Side-chain changes in a minibinder against the ADP-ribose pyrophosphatase YjhB

The target was YjhB, a NUDIX family protein from Actinomycetes: MRAKKQRVAAYGVCINDDDEILLARWIGPKGKRWILPGGGIDHGEHPYDGVIREVEEETGYTVEVLRLLGIDSEFREEPDRDYHALRIMYEVRIVGGELRNEVGGSTDLAQWFPVSEVGQLDRVPSLDTALGLYRTAPPAGILR

The starting binder had 63 residues: QTPEETAAALARDARQNKGETPYEVLVRYGEKYRFNADEMEAIGALLGLTKEIDKNQEDTPFV

Backbone model:
């Protein structure tokens, strides 16, 4: 019988008045890739609170949540288990703090990029899903 | 080798390898030695990296 792993995470889309998006460089299993700031929620933590905490940890910015954009649900069968990630995507806005890099965590660089250049980045697929949700704002929060 | 022995070896490597954190060394070992998800989680927990290893699954995991 296969083990089953479910992960719940929250990620923030932060786009400034110059059409730049805030990203973090994630140290993943196949190299470094650009990802939205965010990550797994703590046990008992609302993803609303989780995204605020994770954005501060990874970028140095204090943010507030503007709206829920939707949910990215990824299921895959791995050799020894089934894996299911639920990624709650929020739009966020900076209300304080200063840009800085996380030390000792799973990301090592926080940076602004023009949204027009995101398609050229070595990036995770969930970033594209989140931008689609941001642009289209589907009522049920699903991009398909 | 036990997860404890592997965690100790990783911690030593991180101290000696300028420019890499314990998390970065664990990711490198996992790729090189093809740790499965259970191994990554067990070793990560011993190193205090449980949340980092959970996020490590944003891409296709190691073998």

The site lay across the target's strands and nearby loops, mixing basic residues (Lys5, Arg7, Arg76, Arg81, Arg87) with aromatic and aliphatic ones (Tyr11, Trp26, Ile27, Pro29, Tyr83). The binder met it mainly through helix 4. All structures and outcomes here were computed, and none was confirmed by experiment. Each mutant was compared with its parent, the best design up to that point.

The first mutant was Q57W/D59F, in helix 4. Gln57 had hydrogen-bonded to target Arg81 and leaned on Tyr83, while Asp59 had paired with target Arg33 and touched Trp26 and Pro29. This binder was predicted to outperform the parent. Trp57 rested against target Arg81 and Tyr83, and Phe59 settled among Tyr11, Trp26, Ile35 and Val124. Burying more nonpolar surface probably helped, though the credit could not be split between the changes. Both were kept.

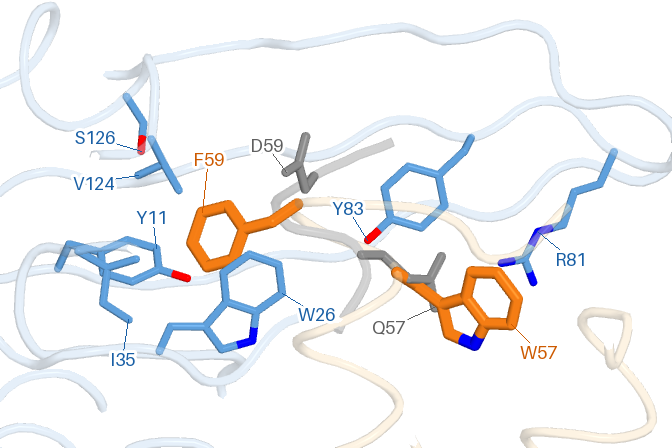
Q57W/D59F near target Tyr11, Trp26, Ile35, Arg81, Tyr83 and Val124, with old side chains gray, new ones orange and target residues blue. Each close-up shows one of several predicted models, with close polar atoms joined by dashes; some don't hold up in repeat predictions, and the text doesn't count them.

D54L replaced a helix 4 aspartate that only grazed target Lys5, Arg7 and Tyr83. The change sharply decreased predicted affinity, and the binder could not be placed reliably. Such light contacts hardly explained the loss, although an acid may have suited the basic surroundings even at a distance.

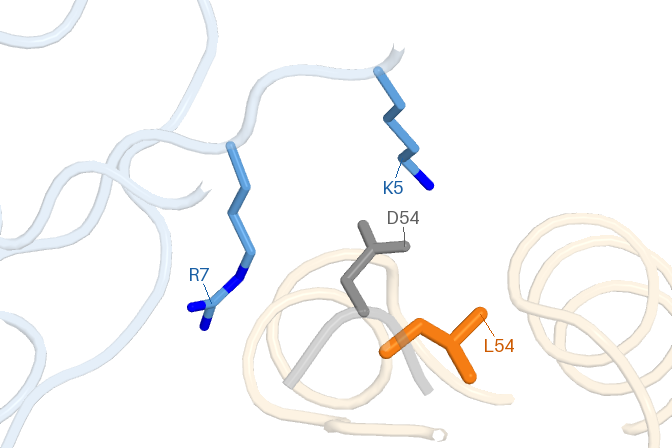
D54L beside target Lys5 and Arg7.

Y23N/E58D altered helices 2 and 4. Tyr23 had hydrogen-bonded to the backbone of target Ile27 and lain against Ile27, Gly105 and Ser106. Glu58 had formed salt bridges with target Arg7 and Arg87 and a hydrogen bond with Tyr11. Against the parent, modelled binding was far weaker, with no dependable pose. Either shorter side chain might have fallen short of its partners, and this mutant could not separate them.

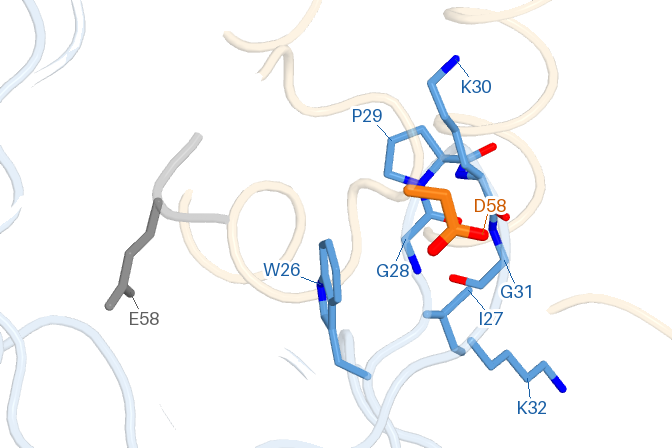
E58D from the double mutant, laid onto the parent's pose, with target Trp26 through Lys32 drawn.

P61K changed a proline in the loop after helix 4 that touched target Arg76. It appeared beneficial to predicted binding and was carried forward. Lys61 still touched Arg76, while binder Ala37 and Asp38 picked up contacts with target Arg81. A lysine has no charge advantage beside an arginine, so releasing proline's grip on the backbone seemed the likelier cause.

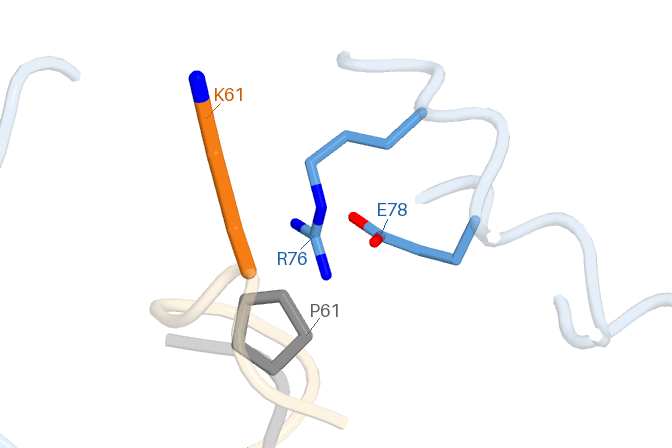
P61K near target Arg76 and Glu78, with the old binder laid onto the new pose.

F59A removed the ring that sat among target Tyr11, Trp26, Ile35 and Val124. The computed result was a large loss in binding. Ala59 reached only Trp26, and the binder's neighboring Glu58 lost its packing against target Tyr11 and Arg87. The ring apparently both filled a hydrophobic pocket and steadied the glutamate next door.

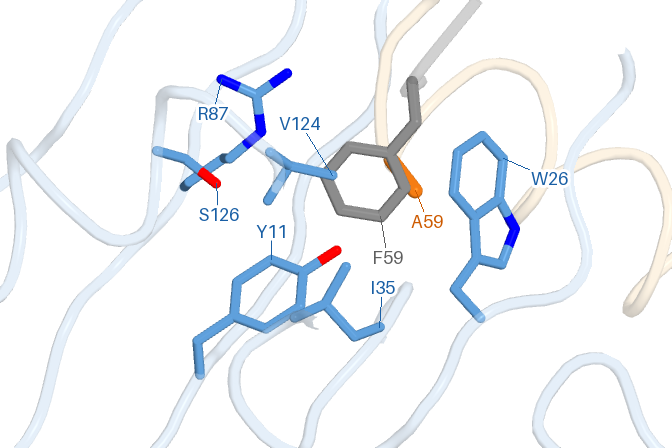
F59A among target Tyr11, Trp26, Ile35, Arg87 and Val124.

A37P changed a helix 3 alanine resting on target Arg81. This mutant was predicted to match the parent and was not kept. Pro37 held the same contact, although binder Asp38 lost its salt bridge to that arginine. The position was at the start of the helix, where proline is usually tolerated, which may explain the result.

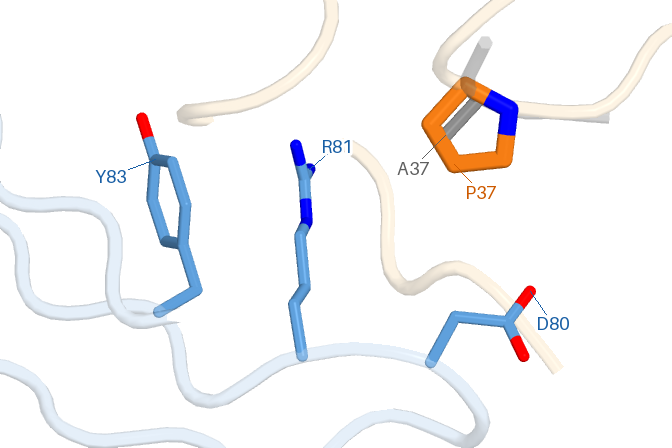
A37P beside target Asp80, Arg81 and Tyr83.

N56Y replaced a helix 4 asparagine that only brushed the target from Trp26 to Pro29. The change increased predicted affinity and joined the parent. Tyr56 lay against target Pro29, and binder Phe62 gained contact with target Glu78 and Pro79. Aromatic rings stack well on proline, a plausible source of the gain.

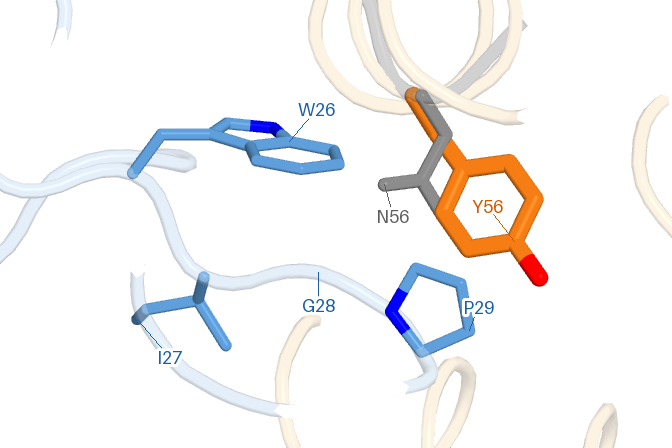
N56Y beside target Trp26, Ile27, Gly28 and Pro29.

D54E lengthened an aspartate that, in this parent, formed a salt bridge with target Lys5. Modelled binding was about equivalent, and Asp54 stayed. Glu54 gave up the bridge and merely skimmed target Arg7. Taken with D54L, this suggested that an acidic or polar side chain mattered more here than any particular pairing.

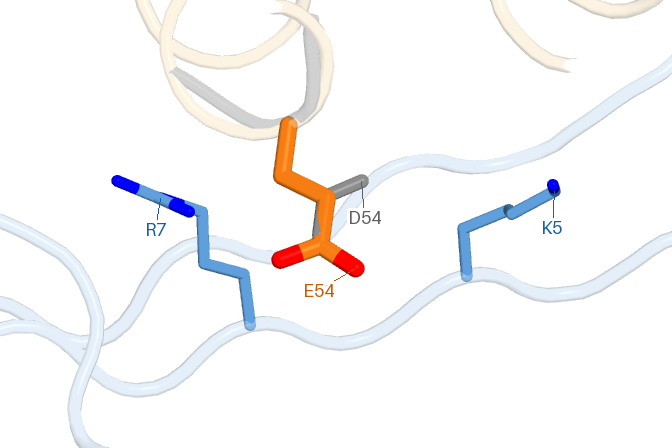
D54E near target Lys5 and Arg7.

E58D, now alone, shortened the glutamate held by target Arg7, Tyr11 and Arg87. It appeared highly detrimental to predicted binding. Asp58 kept the salt bridges and hydrogen bonds but no longer packed against Tyr11 or Arg87. Charge alone seemed insufficient, and glutamate's extra methylene probably allowed a snugger fit. This change might have accounted for the Y23N/E58D result by itself, leaving the importance of binder Tyr23 unsettled.

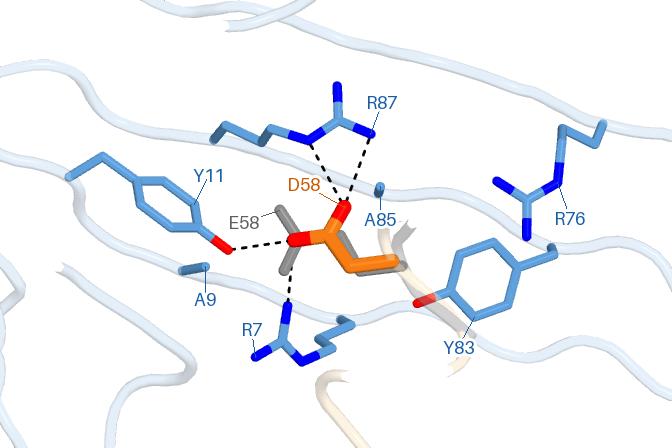
E58D among target Arg7, Tyr11, Arg76, Tyr83 and Arg87.

K51F replaced a helix 4 lysine that paired with target Asp42 while sitting near the like-charged Arg53. The prediction was a large loss in binding. Phe51 found no stable partner, the binder shifted, and its Tyr23 lost the hydrogen bond to target Ile27. The lysine's salt bridge likely helped set the binder's position, outweighing any repulsion from the arginine.

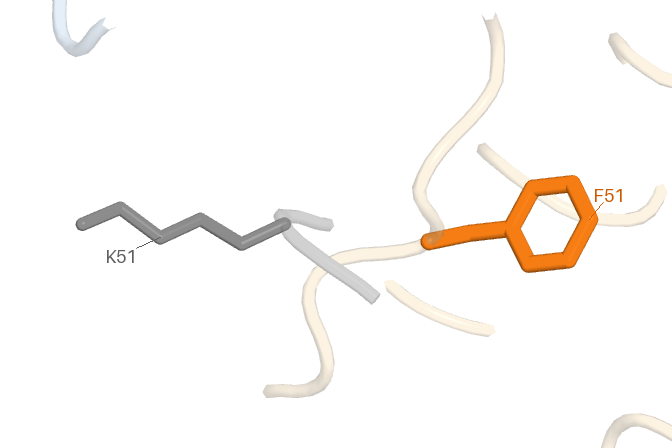
K51F, with the old binder laid onto the new pose and no target residue near enough to draw.

V27L enlarged a helix 2 valine that touched target Pro29. This binder was predicted to underperform the parent. Leu27 spread across target Ile27, Gly28 and Pro29, but binder Thr21 and Phe62 came away from target Gly104 and Pro79, respectively. The added bulk may have bought local contact at the expense of the wider fit.

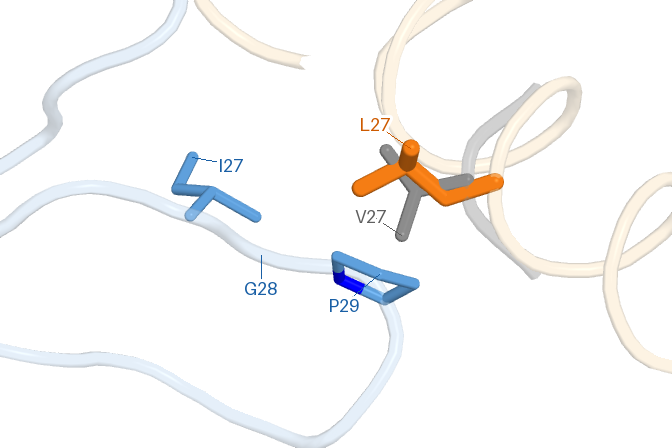
V27L against target Ile27, Gly28 and Pro29.

K61D reversed the charge of the loop residue lying against target Arg76. The change left predicted affinity about where it was, so Lys61 remained. Asp61 made only glancing contact with target Lys30 and Arg33. With opposite charges faring alike, the earlier gain here probably came from removing proline.

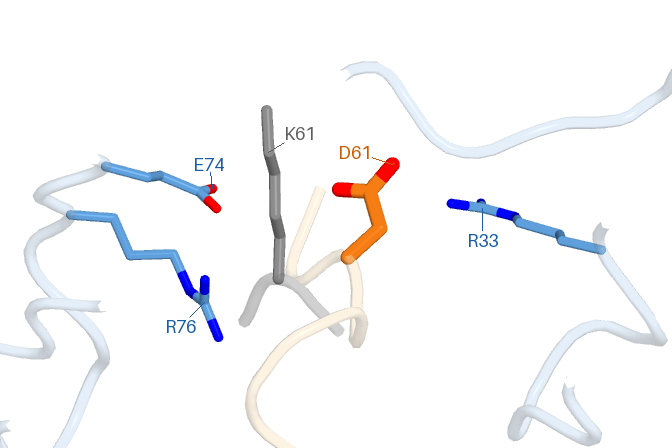
K61D near target Arg33, Glu74 and Arg76.

E24W replaced a helix 2 glutamate that touched target Ile27 and sat close to the acidic Asp108. Relative to the parent, computed binding was weaker. Trp24 kept the Ile27 contact, reached target Lys32 and removed the like-charge pairing, so the contacts did not explain the decline.

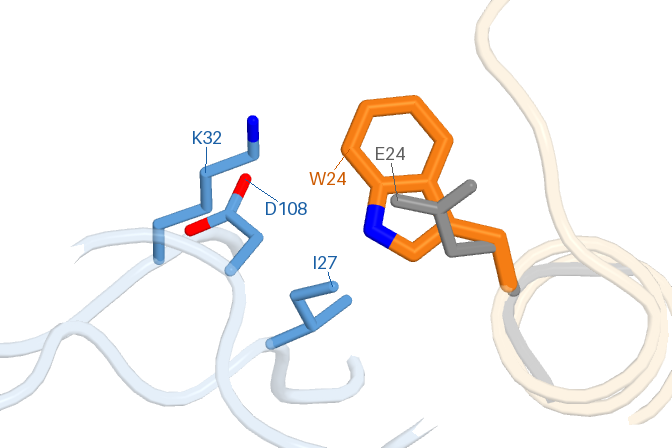
E24W near target Ile27, Lys32 and Asp108.

Y56F took the hydroxyl off the ring resting on target Pro29. It appeared inconsequential for predicted binding, and the tyrosine stayed. Phe56 lay against the same proline, suggesting that the ring did the work at this position.

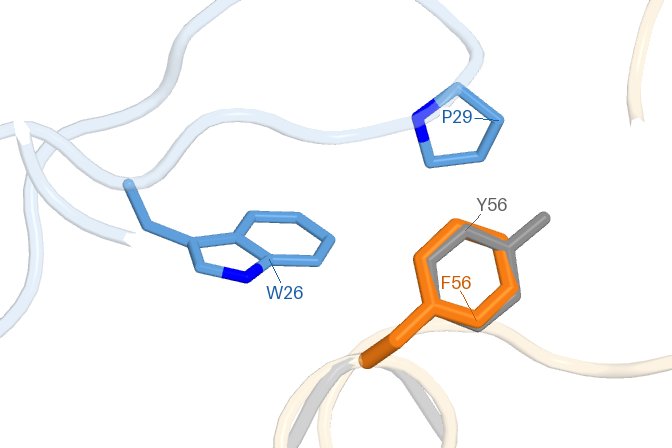
Y56F beside target Trp26 and Pro29.

W57I replaced the tryptophan that leaned on target Arg81 and Tyr83 and made a backbone hydrogen bond to Arg76. The computed call was a gain in binding, and this became the parent. Ile57 kept the Tyr83 and Arg76 contacts but left Arg81, which now paired with binder Asp38. Binder Asn36 and Phe59 also gained hydrogen bonds to target Asp80 and Arg33, respectively. A hydrophobic group smaller than tryptophan may have let the surfaces settle together more easily.

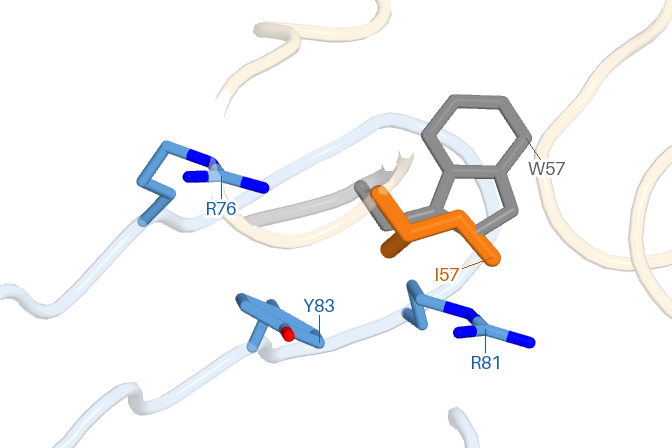
W57I among target Arg76, Arg81 and Tyr83.

I57F put a ring in place of that isoleucine against target Tyr83. The mutant was predicted to bind about as well as the parent, which kept Ile57. Phe57 touched target Arg81 as well as Tyr83, while binder Asn36, Asp38 and Glu41 lost their polar links to target Asp80 and Arg81. Those links therefore seemed dispensable, or replaceable by packing from a moderately sized side chain.

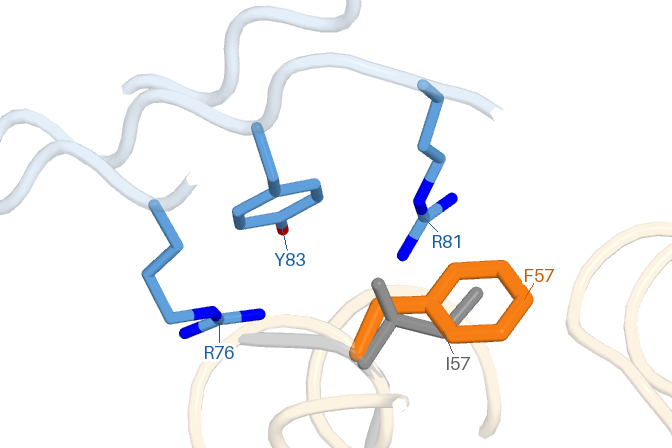
I57F among target Arg76, Arg81 and Tyr83.

E58F/T60M changed the glutamate engaged with target Arg7, Tyr11 and Arg87, along with a loop threonine that touched target Pro29 and made a backbone hydrogen bond to Arg76. Together they greatly decreased predicted affinity. Phe58 lay along target Lys5 to Arg7 and Tyr83 to Ala85 with the salt bridges gone, and Met60 scarcely reached the threonine's former partners. Leaving the arginines without their acid was a likely cause, though the methionine could have contributed.

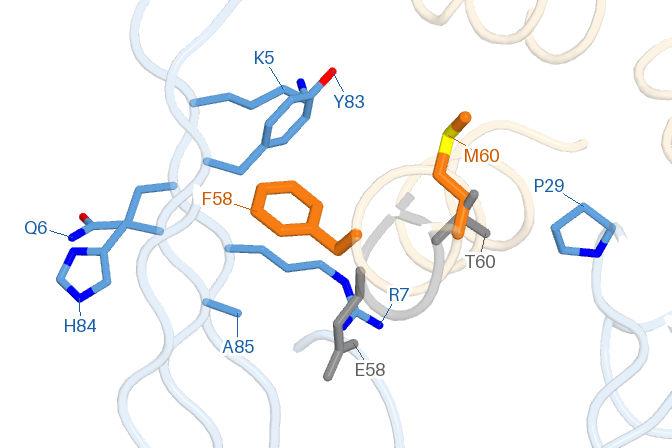
E58F/T60M near target Lys5, Arg7, Pro29, Tyr83 and Ala85.

The best design overall carried N56Y/Q57I/D59F/P61K. Its interface was modelled with confidence, and it was predicted to bind far better than the start: QTPEETAAALARDARQNKGETPYEVLVRYGEKYRFNADEMEAIGALLGLTKEIDKYIEFTKFV

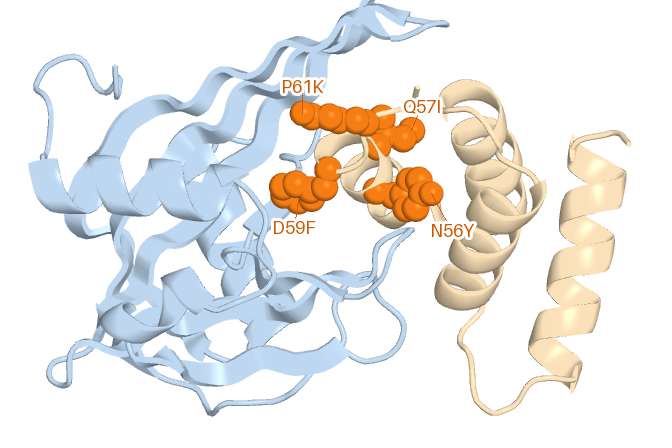
The final complex, with the target pale blue, the binder pale orange and side chains that differ from the start as orange spheres.

For this target, the predictions favored a helix 4 that set charged anchors beside hydrophobic packing. The key binder residues were Glu58, reaching target Arg7, Tyr11 and Arg87; Phe59, filling the pocket of target Tyr11, Trp26, Ile35 and Val124; and Lys51, pairing with target Asp42. Around them, the binder did best with an aromatic ring at 56 over target Pro29, isoleucine or phenylalanine at 57 against target Tyr83, and either acid at 54. Position 61 accepted lysine or aspartate in place of proline.

The predictions argued against shortening the binder's Glu58, trimming Phe59 to alanine, or putting hydrophobic residues at 51 or 54, each of which carried a large cost. Extra bulk at 24 or 27 in helix 2 was also disfavored, even though it touched more of the target.